# Reading a minibinder interface on an AbiEi antitoxin

The binder covers a patch of helices, strands and loops where several arginines lie alongside a tyrosine, a leucine and a phenylalanine. This surface belongs to a Curtobacterium transcriptional regulator, the AbiEi antitoxin of a type IV toxin–antitoxin system.

Target sequence: MERLTLTRTPADDAAARARRRRLRTGEHVRVGYGITTSAEAFEAASEATRHRARIDAVTARSRPGLIVSHQSAVVMHGLPWFGPLPERVLLTDPTRDRSQRLRFSDKVPALGRTVGAVDIDGVRTTDLVETAVDIALRCDRGHAIVVLDAVLRQGVERQVLVAALDRRPVRRGKARASRLIGIADARTESPGESLTNLVVHDLGLPTPVLQHEFSLGGHVVARVDFWFPEQGVVVEFDGLAKYRDRALRGGRSADQVIVDEKLREDAVRFFPEVERVARATWRDVMPGGRAPQILARAGLPVPRGVDRTPSW

Starting binder sequence: MSLFERADDAFDDVVNGDPENLVSPGEDVDDDYDDRAEPFYSEDDGEYLAKVYYKGKKYIYRLR

Here is the predicted structure of the unmutated complex.
């Protein structure tokens, strides 16, 4: 992950005046106490890169023993996150029994438990298990399922997550977090697939085969996100990013990606057991979206009267 | 400019060693405090000031 260059306030009068000038002109923005960075670089950076700069600035001013946690640990681990990140850095404080909000950080109490931590680039960070459970307890179901799926993909065992959740000293949110850990699936390959899988579970649909491969003569011809064999339905999550993001296109133009996706869909429809192929976008799977209507029209047994994606 | 932004300026003044707005010189603190600055209302002075923690010392500054 790209790292922004941080500038600390110097103890020299001439350098201090130059730094105040860069802040005054908007050439630099403040990201921590006595810590700034280029405004241009900051605005051009990704959400994760901006948040990493905030983490670096906060930890430079923090006392020893604080542990980067929650969404900030998601950034440190390179775990997926969609939409905005918090402006404040999340830190777990093993010495406190109450939350504390500061200018650039929020401190969360450990409540007497031992917090599993690792070192990432010199930054003490909650380990994958702690991070996943933090997110499952603290965040909405959509962000939580995305992080849980990713943590499972990295090889964390489900029962380890369950045990870690059980050891938390709080009761609020545990039942919801436990259900999310049960729904989470390492076979999803993107946040959009994670959200689609959450919709499938929320609607009580039959269990799909994730990443199902259609083969001819022992050769895989196509692999699909969700396969419902009893209904003959394929469901694909279709993220707009693959049409606009050069890295995801693999050097292809947006027009080439559209043609390639159509050819892939034709290959799937070749198989006689495939009755319908449905595609869902970000907007469809987000709360209030049309995913239930799309899935019902494809022939899936969506509950009567449910026409919008459930809230998180 | 918010009180918090003005307190940020006090932090810079401590780092720079600028005494213009200094009210109370650095006093050693016993605990491990984060380096930080925050505004507070001084009953004795009848105004908002900044307290600045930096390298194990606590300073009091007037807000710019």
């Amino acid at each position: 992950m790209e790292r922004l260059t941080l500038t600390r306030t110097p103890a020299d009068d001439a350098a201090a005046r130059a730094r105040r000038r860069r802040l005054r002109t908007g050439e630099h923005v403040r990201v921590g106490y006595g810590i700034t960075t280029s405004a241009e670089a900051f605005e051009a950076a990704s959400e994760a890169t901006r948040h990493r700069a905030r983490i670096d600035a906060v930890t430079a001013r923090s006392r020893p023993g604080l542990i980067v946690s929650h969404q900030s640990a998601v950034v440190m681990h390179g775990l997926p996150w969609f939409g905005p990140l918090p402006e404040r850095v999340l830190l777990t404080d093993p010495t406190r029994d109450r939350s504390q909000r500061l200018r650039f950080s929020d401190k969360v109490p450990a409540l007497g438990r031992t917090v599993g931590a690792v070192d990432i680039d010199g930054v003490r960070t909650t380990d994958l298990v702690e991070t996943a459970v933090d997110i499952a307890l603290r965040c909405d179901r959509g962000h939580a399922i995305v992080v849980l799926d990713a943590v499972l993909r990295q090889g964390v065992e489900r029962q380890v997550l369950v045990a870690a959740l059980d050891r938390r000293p709080v009761r609020r949110g545990k039942a919801r977090a436990s259900r999310l850990i049960g729904i989470a699936d390492a076979r999803t390959e993107s946040p959009g697939e994670s959200l689609t899988n959450l919709v499938v579970h929320d609607l009580g649909l039959p269990t799909p085969v994730l990443q199902h491969e259609f083969s001819l003569g022992g050769h895989v011809v196509a692999r699909v996100d969700f396969w419902f064999p009893e209904q003959g339905v394929v469901v694909e999550f279709d993220g707009l990013a693959k049409y606009r993001d050069r890295a995801l296109r693999g050097g292809r133009s947006a027009d080439q990606v559209i043609v390639d996706e159509k050819l892939r869909e034709d290959a799937v429809r070749f198989f006689p057991e495939v009755e319908r192929v449905a595609r869902a976008t970000w907007r469809d799977v987000m709360p209030g979206g049309r995913a239930p209507q799309i899935l019902a029209r494809a022939g899936l047994p969506v509950p009567r009267g449910v026409d919008r994606t459930p809230s998180w | 400019m918010s009180l918090f932004e003005r307190a940020d300026d006090a932090f810079d003044d401590v780092v720079n060693g600028d005494p213009e707005n200094l009210v109370s010189p650095g006093e050693d603190v016993d605990d491990d405090y984060d380096d930080r600055a925050e505004p507070f209302y001084s009953e004795d002075d009848g105004e908002y000031l900044a307290k600045v923690y930096y390298k194990g010392k606590k300073y009091i500054y007037r807000l710019r």

All structures and binding outcomes here are computed, and none comes from an assay. Substitutions are always in the 64-residue binder. Each mutant is built on and compared with the best design so far, called the reference.

## Asp35→Ile + Arg36→Glu

What happens when a loop acid turns hydrophobic and its strand neighbour reverses charge?

Prediction: The mutant ranks far worse. In the reference, binder Asp35 lies against target Arg61, their backbones hydrogen bonded, while binder Arg36 rests on target Tyr33. The mutant cannot be placed reliably, so the responsible substitution is unknown.

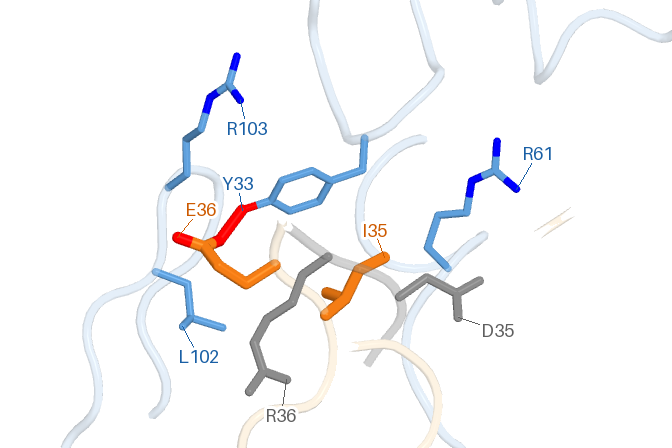
Asp35→Ile + Arg36→Glu near target Tyr33 and Arg61, with old side chains gray, new ones orange and target residues blue. These views use one predicted model apiece and draw its polar contacts as dashes; the text goes by what most predictions agree on, which may be fewer bonds.

## Phe11→Tyr + Asp32→Tyr

How does the binder fare with new tyrosines in its first helix and a loop?

Prediction: The pair is predicted to weaken binding. Binder Phe11 normally nestles against target Tyr33, Gly34 and Arg61, and binder Asp32 meets target Arg63. An added hydroxyl or a lost charge could be costly, but no dependable structure emerges to tell us.

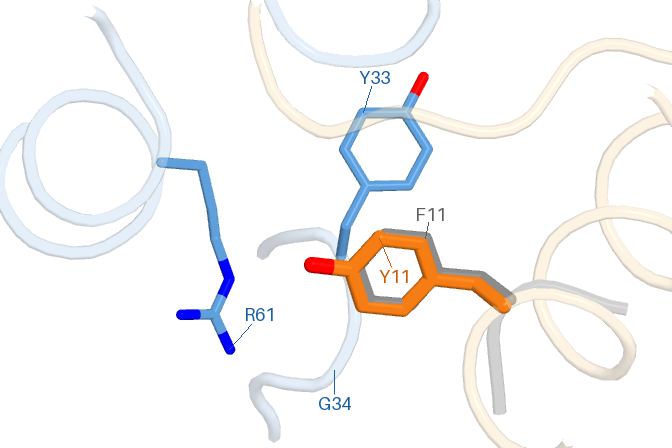
Phe11→Tyr beside target Tyr33, Gly34 and Arg61.

## Phe4→Leu + Ala37→Gly

Can the first helix and first strand each take a smaller residue?

Prediction: The change is expected to be highly damaging. Binder Phe4 ordinarily leans on target Arg103, while binder Ala37 touches target Tyr33 and hydrogen bonds to it through the backbone. Glycine may loosen that strand, although the mutant's placement is too uncertain to confirm this.

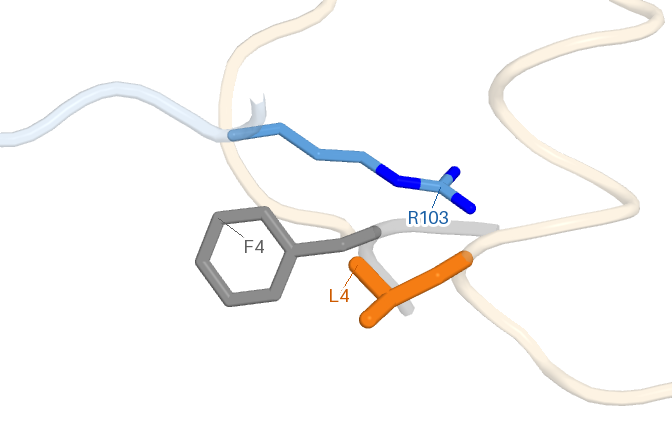
Phe4→Leu beside target Arg103.

## Asn16→Ala + Asp35→Glu + Arg36→Tyr

What follows from trimming a helix residue, lengthening a loop acid and putting a ring on the strand?

Prediction: The mutant ranks better and becomes the reference. Binder Glu35 keeps the backbone hydrogen bond to target Arg61 and adds a salt bridge, plausibly through its longer reach. Binder Tyr36 covers target Leu102 as well as Tyr33. Where binder Asn16 pressed on target Ala16, alanine only grazes the surface.

Elsewhere, binder Asp34 gains a salt bridge to target Arg63, and binder Asp18 comes up against the like-charged target Asp13. No single substitution can claim the improvement.

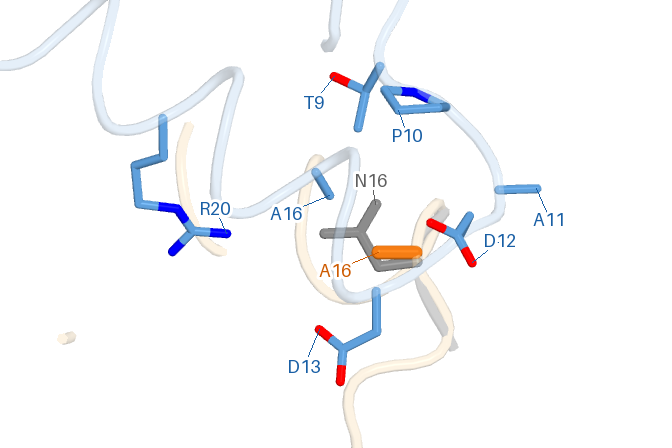
Asn16→Ala near target Pro10, Asp13 and Ala16.

## Phe11→Val + Tyr36→Phe

Does the interface need the ring at position 11 and the hydroxyl at 36?

Prediction: Removing both is predicted to destabilize the complex greatly. Valine probably cannot fill the space of binder Phe11 against target Tyr33, Gly34 and Arg61. A ring at binder position 36 could still reach target Tyr33 and Leu102, but there is no trustworthy arrangement to inspect.

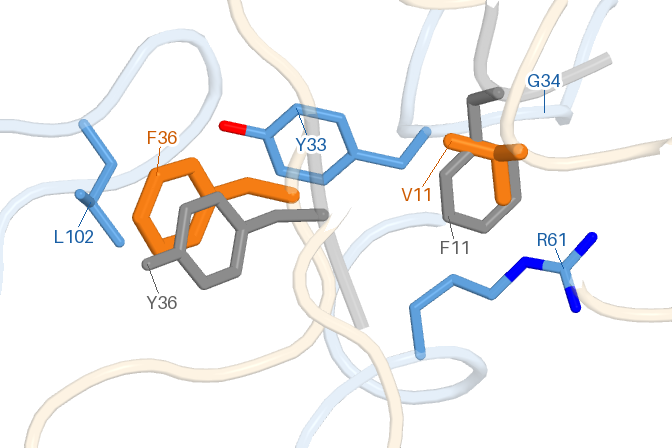
Phe11→Val + Tyr36→Phe with target Tyr33, Gly34, Arg61 and Leu102.

## Asp12→Leu + Tyr33→Val

What if a helix acid and a loop tyrosine both become aliphatic?

Prediction: The mutant is far inferior by the score. Binder Asp12 normally hydrogen bonds to target Thr9 and forms salt bridges with Arg19 and Arg30, whereas binder Tyr33 merely brushes target Arg63. Leucine cannot make those polar bonds, so it is the likelier cause, though the new geometry is unresolved.

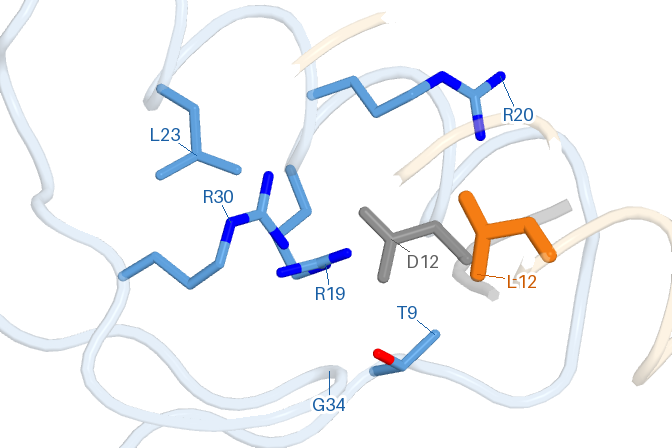
Asp12→Leu among target Thr9, Arg19 and Arg30.

## Phe11→Trp + Ala37→Val

Is there room for more bulk on the helix and strand?

Prediction: The mutant ranks worse. Binder Trp11 retains target Tyr33 and Arg61 but loses Gly34, while binder Val37 preserves alanine's contacts. Binder Asp12 and Val15 both let go of target Thr9. The bulk may shift the helix, at a cost that new contacts with target Ala11 and Leu102 do not repay.

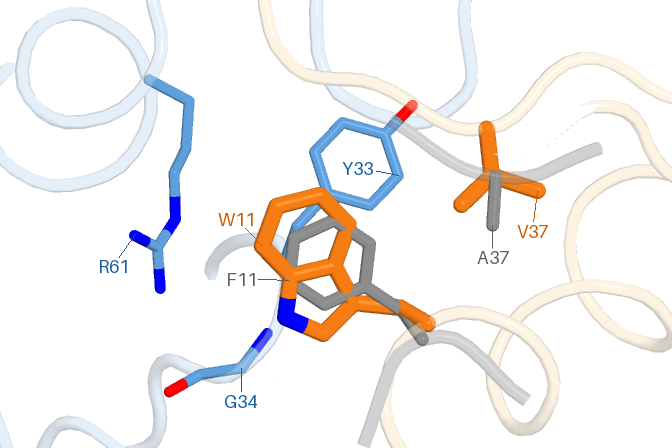
Phe11→Trp + Ala37→Val against target Tyr33, Gly34 and Arg61.

## Asp12→Glu + Tyr36→Met

Will a longer acid and a flexible hydrophobic chain serve?

Prediction: Together they are predicted to weaken binding sharply. No convincing bound structure is found. Glutamate keeps the charge of binder Asp12 but may fit poorly among target Thr9, Arg19 and Arg30, and methionine lacks the flat ring that lay on target Tyr33 and Leu102.

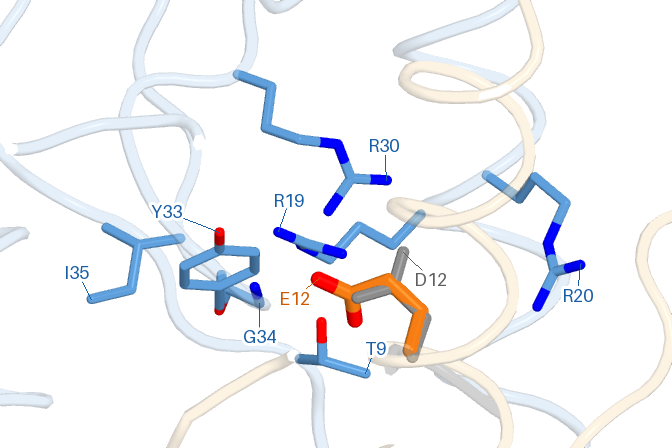
Asp12→Glu, overlaid on the reference pose, near target Thr9, Arg19 and Arg30.

## Phe4→Glu + Val14→Phe

What if the helix trades a ring for an acid and gains a ring farther along?

Prediction: The mutant ranks much worse. Binder Glu4 still touches target Arg103, and position 14 makes no lasting target contact before or after. Yet binder Ala37 loses its hydrogen bond and packing with target Tyr33, and binder Asp18 stops resting on target Asp13. The effect appears indirect, since contacts at the substituted positions do not explain it.

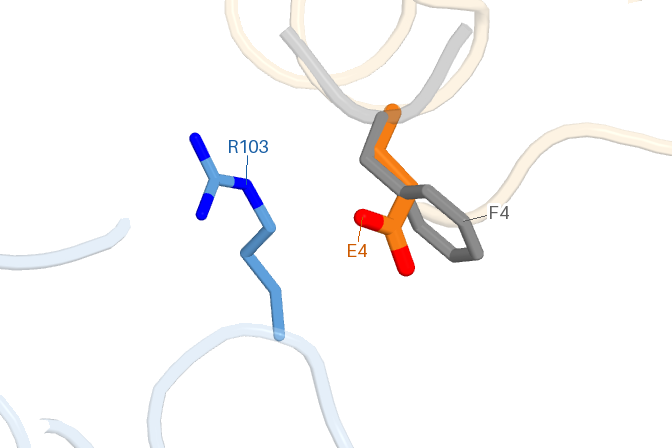
Phe4→Glu beside target Arg103.

## Phe11→Ser + Ala37→Met

Can hydrophobic bulk move from the helix to the strand?

Prediction: The exchange is predicted to be severely damaging. Binder Phe11 and Ala37 both meet target Tyr33 in the reference. Serine likely leaves a gap there and methionine may crowd it, but the mutant has no well-defined position on the target.

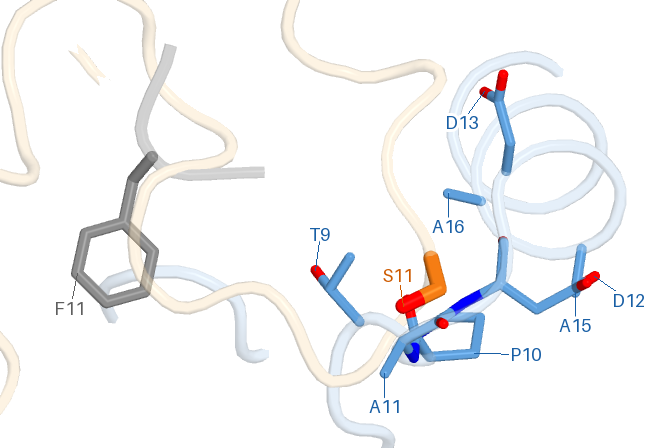
Phe11→Ser, superimposed on the reference pose, with target Thr9, Pro10 and Ala11.

## Asp12→Gln + Asp18→Asn

What happens when acids in the helix and following loop become neutral amides?

Prediction: The mutant is greatly inferior by the score. Binder Gln12 touches target Thr9 and hydrogen bonds to Arg19, but aspartate's salt bridges are gone. Also lost are the bridge from binder Asp8 to target Arg103 and the hydrogen bond from binder Ala37 to target Tyr33. Binder Asn18 removes a like charge near target Asp13, which apparently cannot compensate.

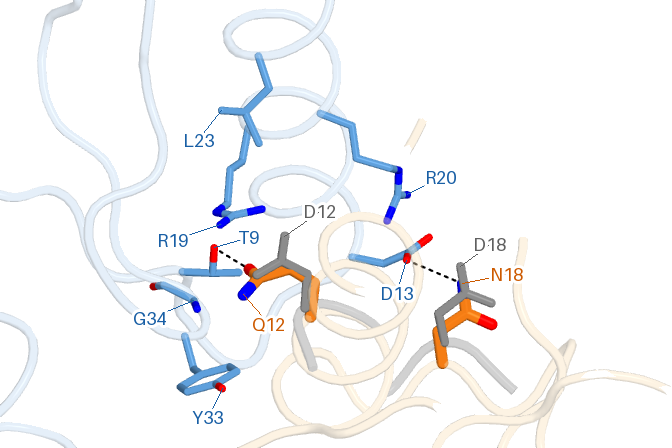
Asp12→Gln + Asp18→Asn near target Thr9, Asp13 and Arg19.

## Glu5→Asp + Asp8→Ala

How does the helix respond when one acid shortens and another becomes alanine?

Prediction: The pair is predicted to strengthen binding and joins the reference. Binder Glu5 scarcely reached target Arg103, but Asp5 forms a salt bridge with it. Binder Ala8 gives up aspartate's bridges to target Arg30 and Arg103 and sits against Arg30, Tyr33 and Phe104. The substitutions may cooperate, one taking over the charge pairing while the other offers a methyl group to the aromatic rings.

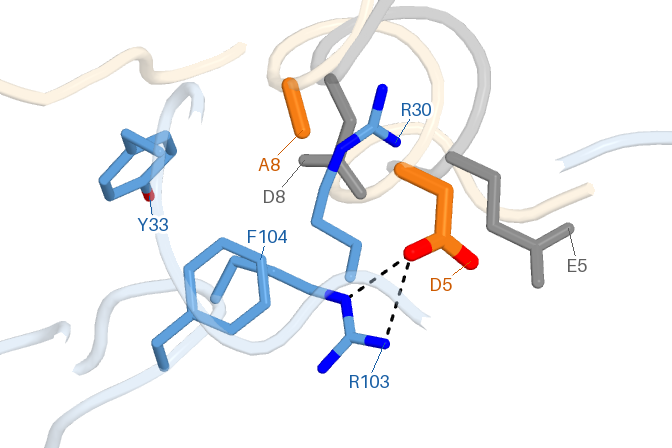
Glu5→Asp + Asp8→Ala with target Arg30, Tyr33, Arg103 and Phe104.

## Asp5→Lys + Phe11→Leu + Val15→Met

What comes of reversing a charge and reshaping two hydrophobic residues along the helix?

Prediction: The combination is expected to destabilize the complex strongly. Lysine could repel target Arg103, the partner of binder Asp5. Leucine removes the ring beside target Tyr33, and methionine lengthens the side chain that met target Thr9. Without a credible bound model, these possibilities cannot be separated.

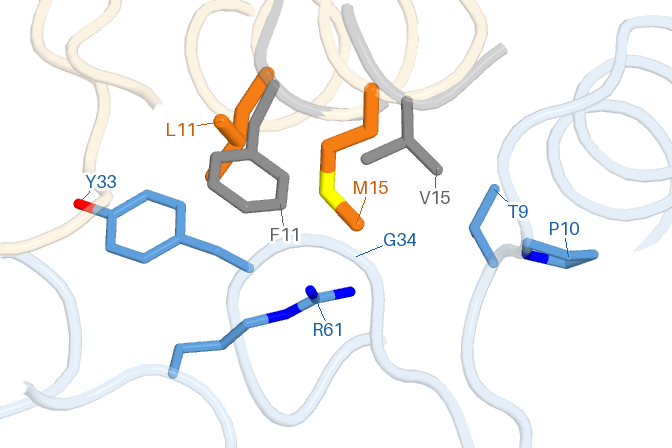
Phe11→Leu + Val15→Met near target Thr9, Tyr33 and Arg61.

## Phe4→Glu + Tyr33→Glu

What if aromatic residues in the helix and a loop both become glutamate?

Prediction: The mutant is superior by the score and is carried forward. Binder Phe4 lay on target Leu102 and Arg103, whereas Glu4 keeps Arg103 and forms a salt bridge with Arg88. Binder Glu33 settles against target Arg63, which tyrosine only skimmed, and binder Asp34 now packs there too.

The added negative charge plausibly suits these arginines. However, Phe4→Glu ranked much worse alongside Val14→Phe on an earlier reference, so its own contribution remains uncertain.

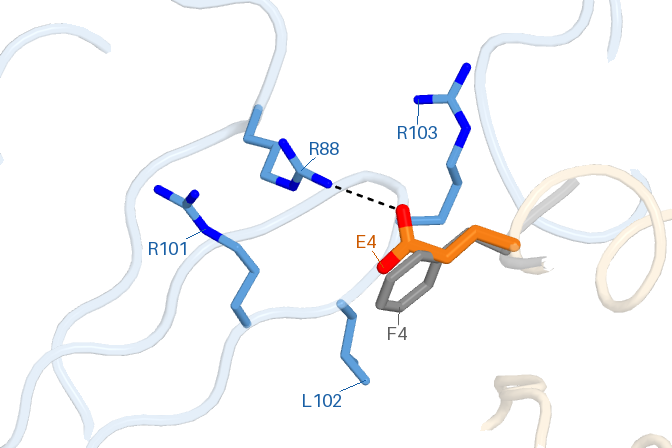
Phe4→Glu among target Arg88, Leu102 and Arg103.

## Asp9→Gly + Phe11→Ile + Ala16→Leu

What happens when the helix trades an acid for glycine, a ring for a branched chain and an alanine for leucine?

Prediction: The mutant ranks far worse, and the reference stands. Binder Asp9 normally forms a salt bridge with target Arg30, which glycine cannot make. Isoleucine may fit less well than binder Phe11 against target Tyr33, Gly34 and Arg61, and leucine adds bulk where binder Ala16 lightly touches the target from Pro10 to Asp13. Any of these could contribute, but how the mutant sits on the target remains unclear.

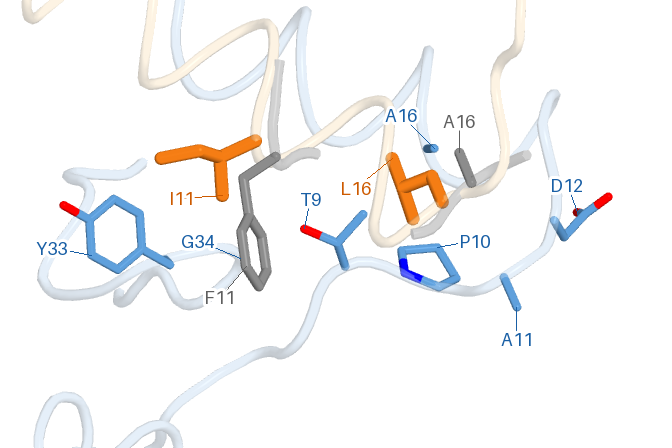
Phe11→Ile + Ala16→Leu, laid over the reference pose, near target Pro10, Ala11, Tyr33 and Gly34.

## What the target asks of a binder

The best design overall ranks far better than the start and has a confidently modelled interface. It carries Phe4→Glu + Glu5→Asp + Asp8→Ala + Asn16→Ala + Tyr33→Glu + Asp35→Glu + Arg36→Tyr.

Final binder sequence: MSLEDRAADAFDDVVAGDPENLVSPGEDVDDDEDEYAEPFYSEDDGEYLAKVYYKGKKYIYRLR

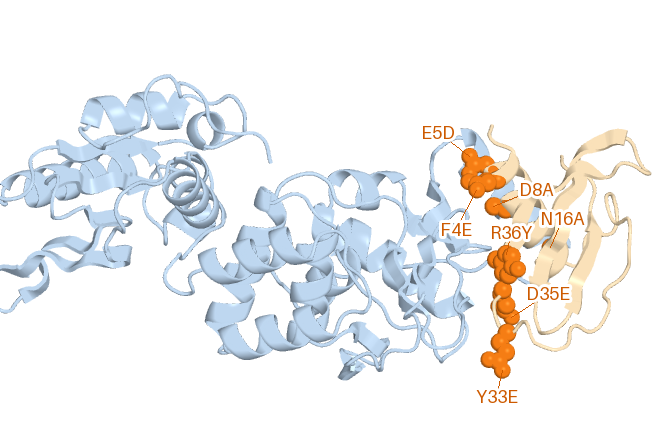
The final complex, with the target pale blue, the binder pale orange and side chains that differ from the start as orange spheres.

The predictions favor close packing around target Tyr33, supplied by binder Phe11, Tyr36 and the small Ala8 and Ala37. Around this core they favor well-placed acids. In the helix, binder Glu4 pairs with target Arg88, Asp5 with Arg103, Asp9 with Arg30, Asp12 with Arg19 and Arg30, and Asp13 with Arg20. In the loop, binder Glu33 meets target Arg63, Asp34 meets Arg63 and Lys107, and Glu35 meets Arg61.

Because every mutant combines substitutions, preferences at single positions are inferences. Every mutant replacing binder Phe11 ranks worse, though less severely when an aromatic ring remains, and every replacement of Asp12 or Ala37 also accompanies a loss. The predictions therefore favor keeping those residues, and avoiding changes that put positive charge beside the target's arginines or pull the binder's strand away from target Tyr33.